Designing a nanobody against a Macrococcus acylphosphatase

The target is an acylphosphatase from Macrococcus, a member of a family of small enzymes that hydrolyse acyl phosphates. The site lies across several beta strands and adjoining loops, and it mixes charged side chains with aromatic and aliphatic ones.

Target sequence: MITEHIRVYGRVQGVGFRNATAKLASKFKVTGTVQNVDDFVEVFISGEYDEVKAFSDKVIKGPAPFSKVISYEIKEISFRDFKQFKQI

Starting nanobody: QVQLVESGGGLVQPGGSLRLSCAASRSISGLSLVGWYRQAPGKERESVASHFVGDYIKYADSVKGRFTISRDNAKNTVYLQMNSLKPEDTAVYYCTTDSFEENSRSWGQGTQVTVSS

The two are predicted to dock like this:
């Protein structure tokens, strides 16, 4: 079980990014959050290594049709236990 | 922690220019973003200009073509060049930085910009 902390920058707010991310999360065995923070989107993803990596790869590619991820930052952090994947 | 001190605000006539400076207490070269927000009386704080990691620069639509963000990493200083100023640009301007490594956001105390004839 790992947790990834992600920040995405670009056309990522007001374009359905968080909603698309949360819907996509249902296709993976992951928990976490997606949140607008000031001028970027912050994502936490917890789960088994392969599930987390597969999901995060799709997040950084921009899960919403009108989103564009221009740059991003990813790191692994100490495991965080979320109950579900929530848009907040 | 990063301490930020803004300067260069003041009173200026419409059509005038100001250059804001933001001195940081530590290196800004490794930060996820540096940027400028503003808050006018009775309004919510809004992003004006941001320089993100990967050399991505974003401006609010209301300031595009008039404002330019820049940085001097050797001096740990962020700048906002404001040209063709309008009364609606009147606000307190805040410098901000964000560190992904430390998962923290820092804000300056703000500098007043007043555009009035």

Numbering runs sequentially along each chain and follows no antibody scheme. The target's strands contribute His5, Ile6, Arg7, Tyr9, Phe40, Ile70, Ser71, Glu73, Ile74 and Lys75, and its loops contribute Gly10, Asp38 and Asp39. The nanobody meets them with all three of its binding loops, CDR1, CDR2 and CDR3.

Every structure and every effect on binding described here comes from computation, not experiment. Each mutant carries changes in the nanobody and is compared with its parent, the best design up to that point.

Mutant 1. In silico, isoleucine in place of Ser32 should lower affinity for the target sharply. In the parent, this CDR1 serine hydrogen-bonds to the target's Glu73, whereas the mutant cannot be placed on the target with confidence. Isoleucine has no hydroxyl and is branched and bulkier, so it probably removes the bond while crowding a charged group.

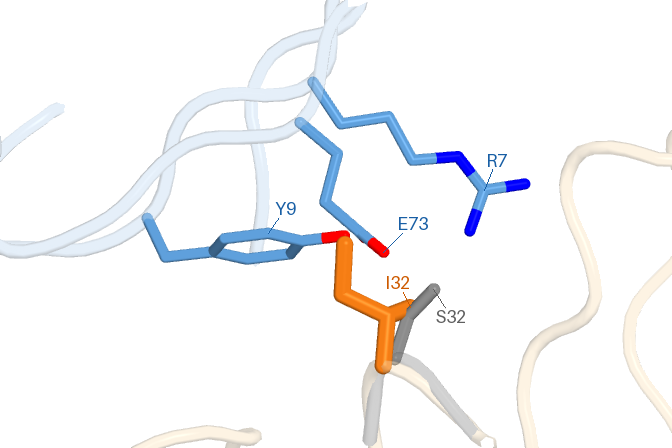
Isoleucine in place of Ser32, laid onto the parent's pose near Arg7, Tyr9 and Glu73, with the old side chain gray, the new one orange and target residues blue. Each close-up shows one of several predicted models, with close polar atoms joined by dashes; some don't hold up in repeat predictions, and the text doesn't count them.

Mutant 2. With proline in place of Ser50, tryptophan in place of Tyr56 and aspartate in place of Asn103, the nanobody is predicted to prove a superior binder. In CDR2, Pro50 gives up the serine's hydrogen bond to the target's Asp39 and only grazes it, while Trp56 lays a larger ring against the same target residues as before: Tyr9, Gly10 and Ile70. In CDR3, Asp103 trades contact with the target's His5 and a hydrogen bond to Arg7 for a salt bridge with Lys75.

The effects spread further. The nanobody's Tyr37 now contacts and hydrogen-bonds to the target's Asp38, its Ser47 bonds to Asp39, and its Asp98 no longer sits close to the like charge of Asp38. Its Leu33 loses contact with Phe40, and its Glu101 loses a backbone hydrogen bond to Lys75. No single change can take the credit, and all three pass into the new parent.

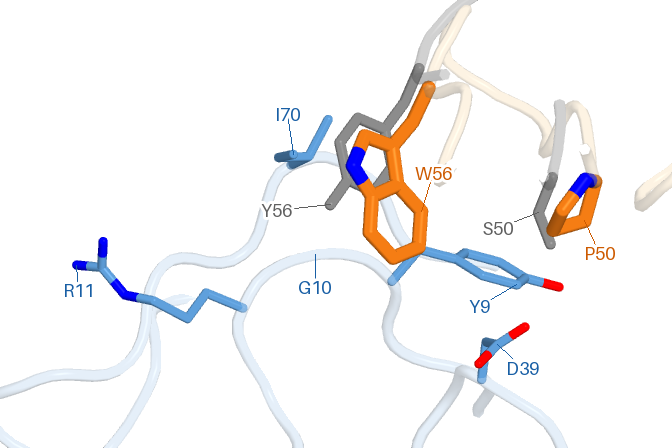
Tryptophan in place of Tyr56 and proline in place of Ser50, with the target's Tyr9, Gly10, Asp39 and Ile70.

Mutant 3. Due to arginine in place of Glu101, the modelled interaction is reinforced. This CDR3 position only brushes the target's Lys75, both before and after. The contacts do not explain the gain, especially as a positive charge now lies near a lysine. Arg101 is carried forward.

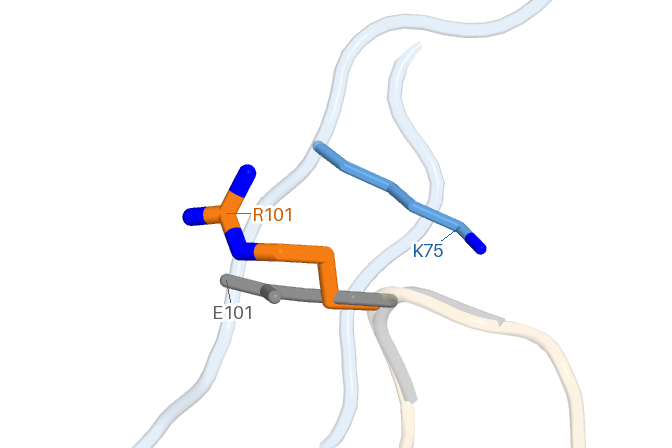
Arginine in place of Glu101, beside the target's Lys75.

Mutant 4. The binder bearing serine in place of Arg105 is expected to engage the target far less tightly than the parent does. Arg105, in CDR3, forms a salt bridge with the target's Asp38, and without it no reliable pose emerges. Serine is short and neutral, so it presumably lacks both the reach and the charge to serve this acidic loop.

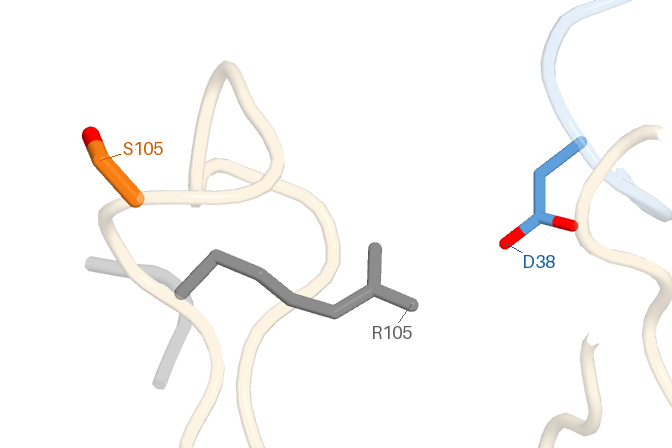
Serine in place of Arg105, laid onto the parent's pose near the target's Asp38.

Mutant 5. In silico, the combination of histidine in place of Phe52, serine in place of Asp98 and leucine in place of Asp103 should greatly lower affinity. In the parent, Phe52 of CDR2 rests against the target's Tyr9 and Asp39, while Asp98 and Asp103 of CDR3 pair with Arg7 and Lys75 respectively. The mutant has no dependable binding geometry. It removes both negative charges and makes the ring smaller and more polar, and any of these could contribute.

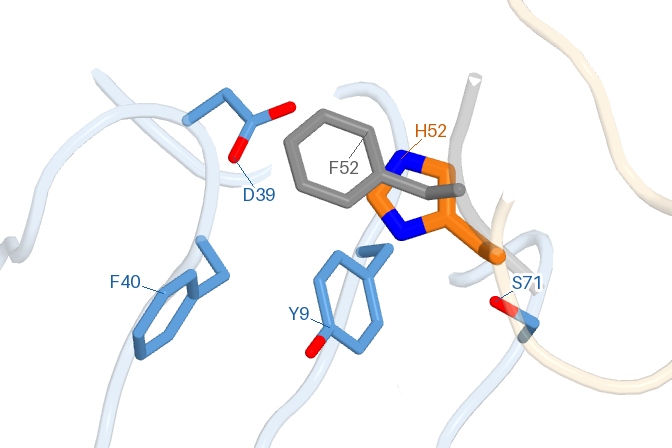
Histidine in place of Phe52, with the target's Tyr9, Asp39, Phe40 and Ser71.

Mutant 6. With alanine in place of Arg105, the nanobody is predicted to be a much inferior binder. A methyl group cannot replace the salt bridge to the target's Asp38, and the pose again becomes uncertain. Since serine and alanine fare alike, the likely cause is the missing arginine more than any feature of its replacement.

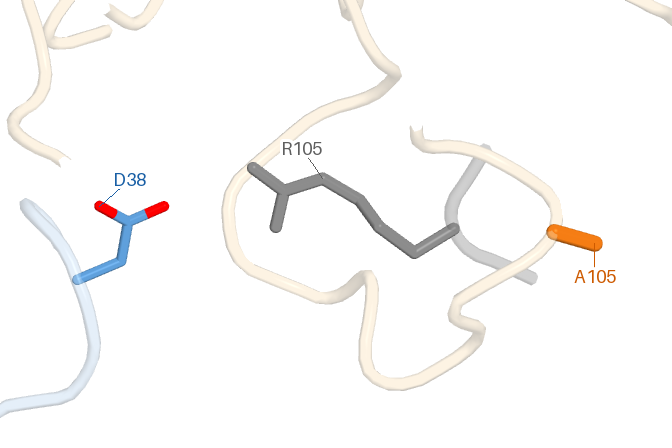
Alanine in place of Arg105, superposed on the parent's pose beside the target's Asp38.

Mutant 7. Due to tryptophan in place of Phe52, histidine in place of Gly54 and glutamate in place of Phe100, the computed interaction is severely undermined. The parent's Phe100, in CDR3, lies against the target's His5, Ile6, Arg7, Glu73, Ile74 and Lys75, and its backbone hydrogen-bonds to Lys75. Gly54, in CDR2, just skims the target's Ile70 and Ser71. No convincing complex is found for the mutant. Putting a charge in so well-packed a position as 100 may be costly, but the added bulk at 52 and 54 could matter too.

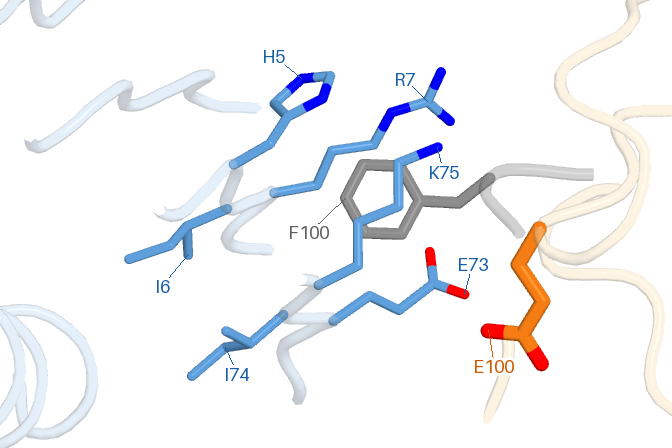
Glutamate in place of Phe100, laid onto the parent's pose among the target's His5, Arg7, Glu73, Ile74 and Lys75.

Mutant 8. The binder bearing asparagine in place of Asp103 is predicted to engage the target about as tightly as the parent does. The salt bridge with the target's Lys75 becomes a hydrogen bond to the same residue. A neutral polar partner therefore seems sufficient, which also suggests that this charge was not the main source of the gain in mutant 2. The parent keeps Asp103.

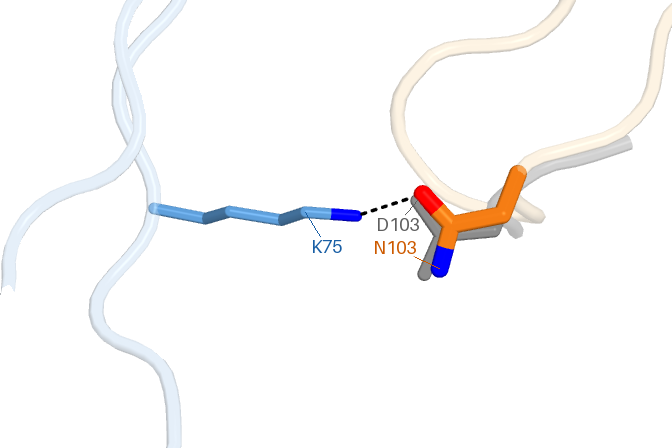
Asparagine in place of Asp103, next to the target's Lys75.

Mutant 9. In silico, asparagine in place of Ser32, valine in place of Gly54 and serine in place of Phe100 should together lower affinity steeply. How this mutant would sit on the target is unresolved. Asparagine can donate a hydrogen bond but may not fit the serine's spacing to the target's Glu73. Valine restricts a backbone that glycine leaves flexible, and serine cannot cover the strand surface that Phe100 does. Their separate costs are unknown.

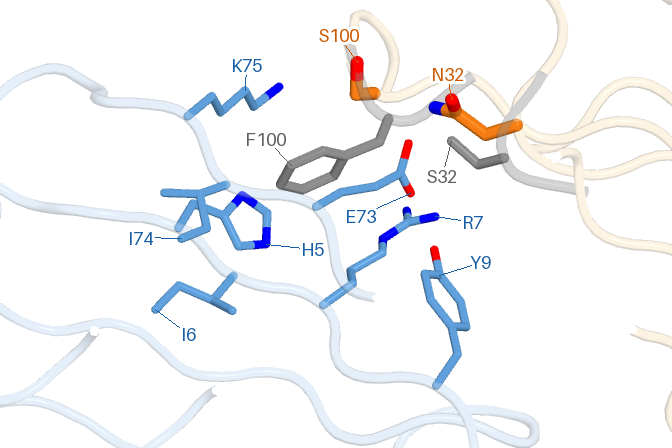
Serine in place of Phe100 and asparagine in place of Ser32, laid onto the parent's pose near the target's His5, Arg7, Tyr9, Glu73 and Lys75.

Mutant 10. With valine in place of Phe52, asparagine in place of Trp56 and tryptophan in place of Arg101, the nanobody is expected to prove a far poorer binder. The parent's rings at 52 and 56 both lean on the target's Tyr9, with Trp56 also covering Gly10 and Ile70. The mutant yields no trustworthy pose. Stripping both rings from this patch is a plausible cause, although the change at the lightly engaged position 101 cannot be excluded.

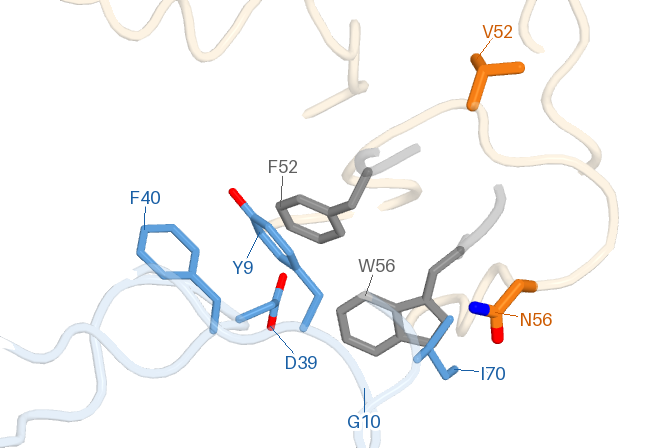
Asparagine in place of Trp56 and valine in place of Phe52, overlaid on the parent's pose by the target's Tyr9, Gly10, Asp39 and Ile70.

Mutant 11. Due to leucine in place of Asp103, the predicted interaction is undermined. The salt bridge with the target's Lys75 disappears, leaving only glancing contact with His5, Arg7 and Lys75. Leucine resembles aspartate and asparagine in shape but cannot accept a hydrogen bond, so polarity appears to be what counts here. The loss is milder than in mutant 5, implying that the changes at 52, 98 or both add to the damage there.

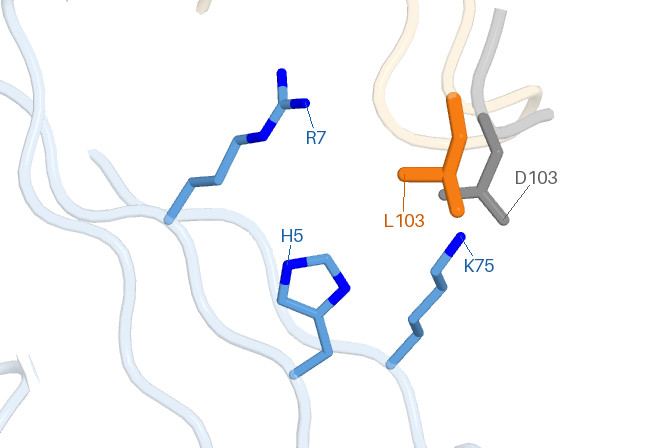
Leucine in place of Asp103, with the target's His5, Arg7 and Lys75.

Mutant 12. The binder bearing arginine in place of Ser32, methionine in place of Leu33 and leucine in place of Pro50 is modelled to engage the target much less tightly than the parent does. The parent's Leu33 and Pro50 make only marginal contact with the target's Asp38 and Asp39 respectively, while Ser32 bonds to Glu73. The mutant settles into no clear pose. Arginine could in principle pair with Glu73, but it may be too long or be repelled by the target's Arg7. The other two changes may share the blame.

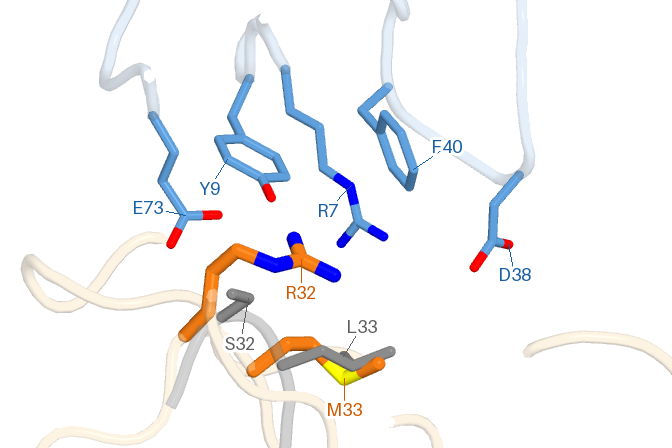
Arginine in place of Ser32 and methionine in place of Leu33, laid onto the parent's pose near the target's Arg7, Asp38, Phe40 and Glu73.

Mutant 13. In silico, histidine in place of Arg105 should lower affinity drastically. The parent's salt bridge to the target's Asp38 gives way to an uncertain pose. Histidine is shorter than arginine and mostly uncharged at neutral pH. Taken with serine and alanine, it suggests that this position needs length, positive charge or both.

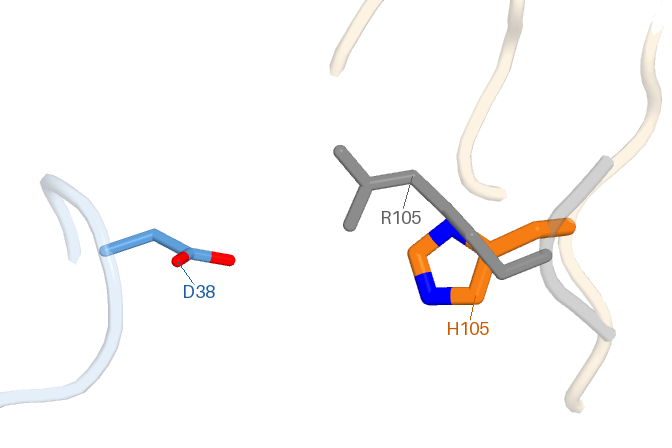
Histidine in place of Arg105, with the target's Asp38.

Mutant 14. With aspartate in place of Phe100, the nanobody is predicted to be a far weaker binder. No credible pose remains. The target's Arg7 and Lys75 might seem to invite an acid, but Glu73 is also close, and aspartate cannot reproduce the ring's broad packing. This single change shows that losing Phe100 can by itself cause a drop like those of mutants 7 and 9.

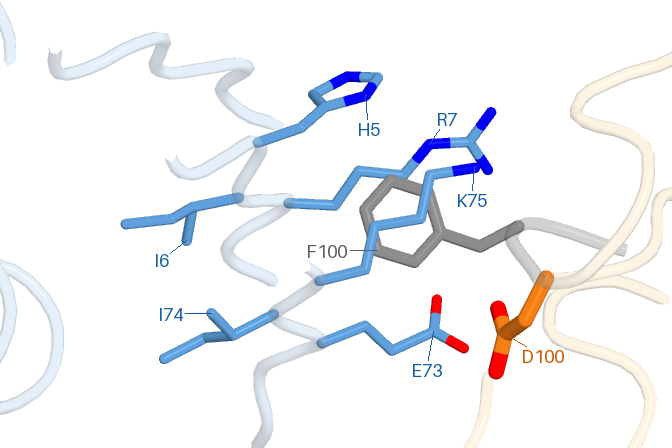
Aspartate in place of Phe100, superposed on the parent's pose among the target's His5, Arg7, Glu73, Ile74 and Lys75.

Mutant 15. Due to leucine in place of Phe52, the computed interaction is greatly weakened. Phenylalanine packs against the target's Tyr9 and Asp39, whereas the leucine mutant cannot be positioned reliably. Both side chains are hydrophobic, so the flat shape and size of the ring probably matter.

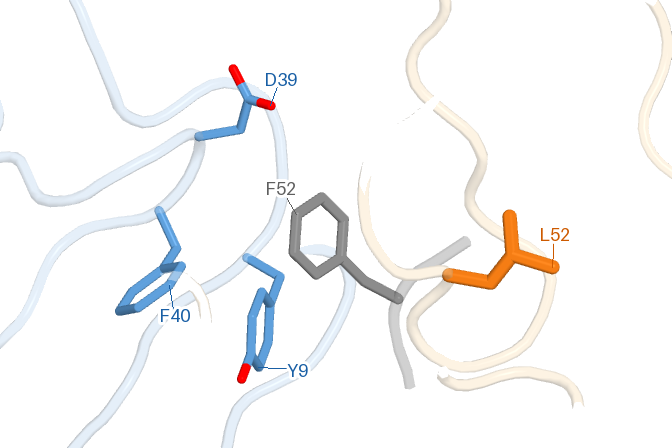
Leucine in place of Phe52, laid onto the parent's pose near the target's Tyr9, Asp39 and Phe40.

Mutant 16. The binder bearing tyrosine in place of Phe100 is expected to engage the target far less tightly than the parent does. Only a hydroxyl is added, yet the binding mode becomes uncertain. The parent's ring is surrounded by the target's His5 to Arg7 and Glu73 to Lys75, which may leave neither room nor a suitable partner for a polar tip.

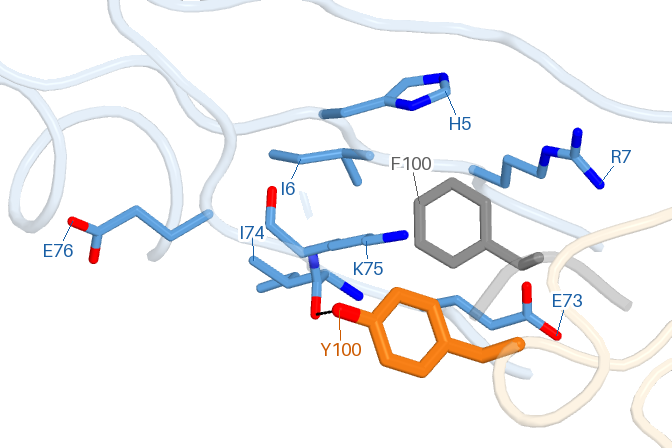
Tyrosine in place of Phe100, with the target's His5, Arg7, Glu73, Lys75 and Glu76.

Mutant 17. In silico, tyrosine in place of Phe52 should raise affinity for the target. The ring keeps its packing against the target's Tyr9 and Asp39 and adds a hydrogen bond to Asp39. The nanobody's Trp56 now also touches Asp39, while its Tyr37 and Ser47 lose their hydrogen bonds to Asp38 and Asp39. The same hydroxyl that is costly at position 100 probably helps here because a carboxylate is placed to accept it. Tyr52 is kept.

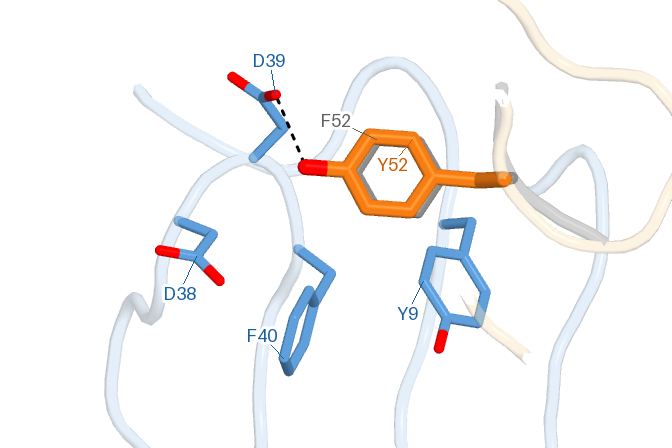
Tyrosine in place of Phe52, with the target's Tyr9, Asp38, Asp39 and Phe40.

Mutant 17 is the best design overall. It differs from the start by Pro50, Tyr52, Trp56, Arg101 and Asp103, and it is predicted to bind far better, with a confidently modelled interface.

Final nanobody: QVQLVESGGGLVQPGGSLRLSCAASRSISGLSLVGWYRQAPGKERESVAPHYVGDWIKYADSVKGRFTISRDNAKNTVYLQMNSLKPEDTAVYYCTTDSFREDSRSWGQGTQVTVSS

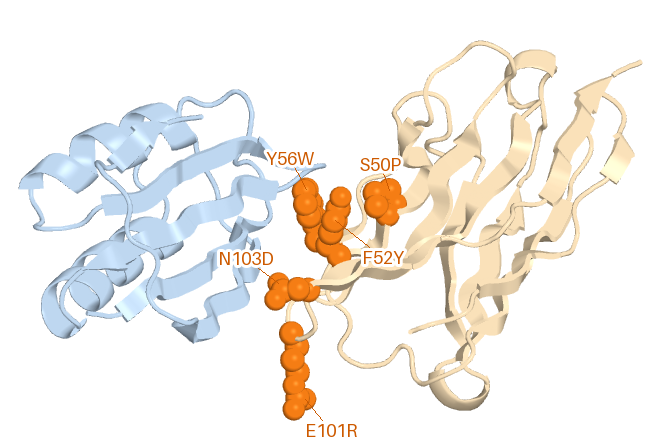
The whole final complex, with the target pale blue, the nanobody pale orange and the side chains that differ from the start as orange spheres.

For this target, the predictions favor two aromatic patches supported by polar contacts. In CDR3, the nanobody's Phe100 covers the strands between the target's His5 and Lys75. In CDR2, Tyr52 and Trp56 pack around the target's Tyr9, with Tyr52 bonding to Asp39. Val53, which is never varied, joins this patch and makes a backbone hydrogen bond to the target's Ser71.

Around these patches, the models favor a small hydrogen-bond donor, serine, at position 32 facing Glu73, arginine at 105 facing Asp38, and aspartate or asparagine at 103 facing Lys75. The nanobody's Asp98 pairs with Arg7 and seems worth keeping, though it is never changed alone. Arginine is preferred over glutamate at 101 for reasons the contacts leave open.

The predictions argue against a bulky hydrophobic residue at 32, losing the ring at 52, an acid or even a tyrosine at 100, leucine at 103, and a shorter, neutral side chain at 105.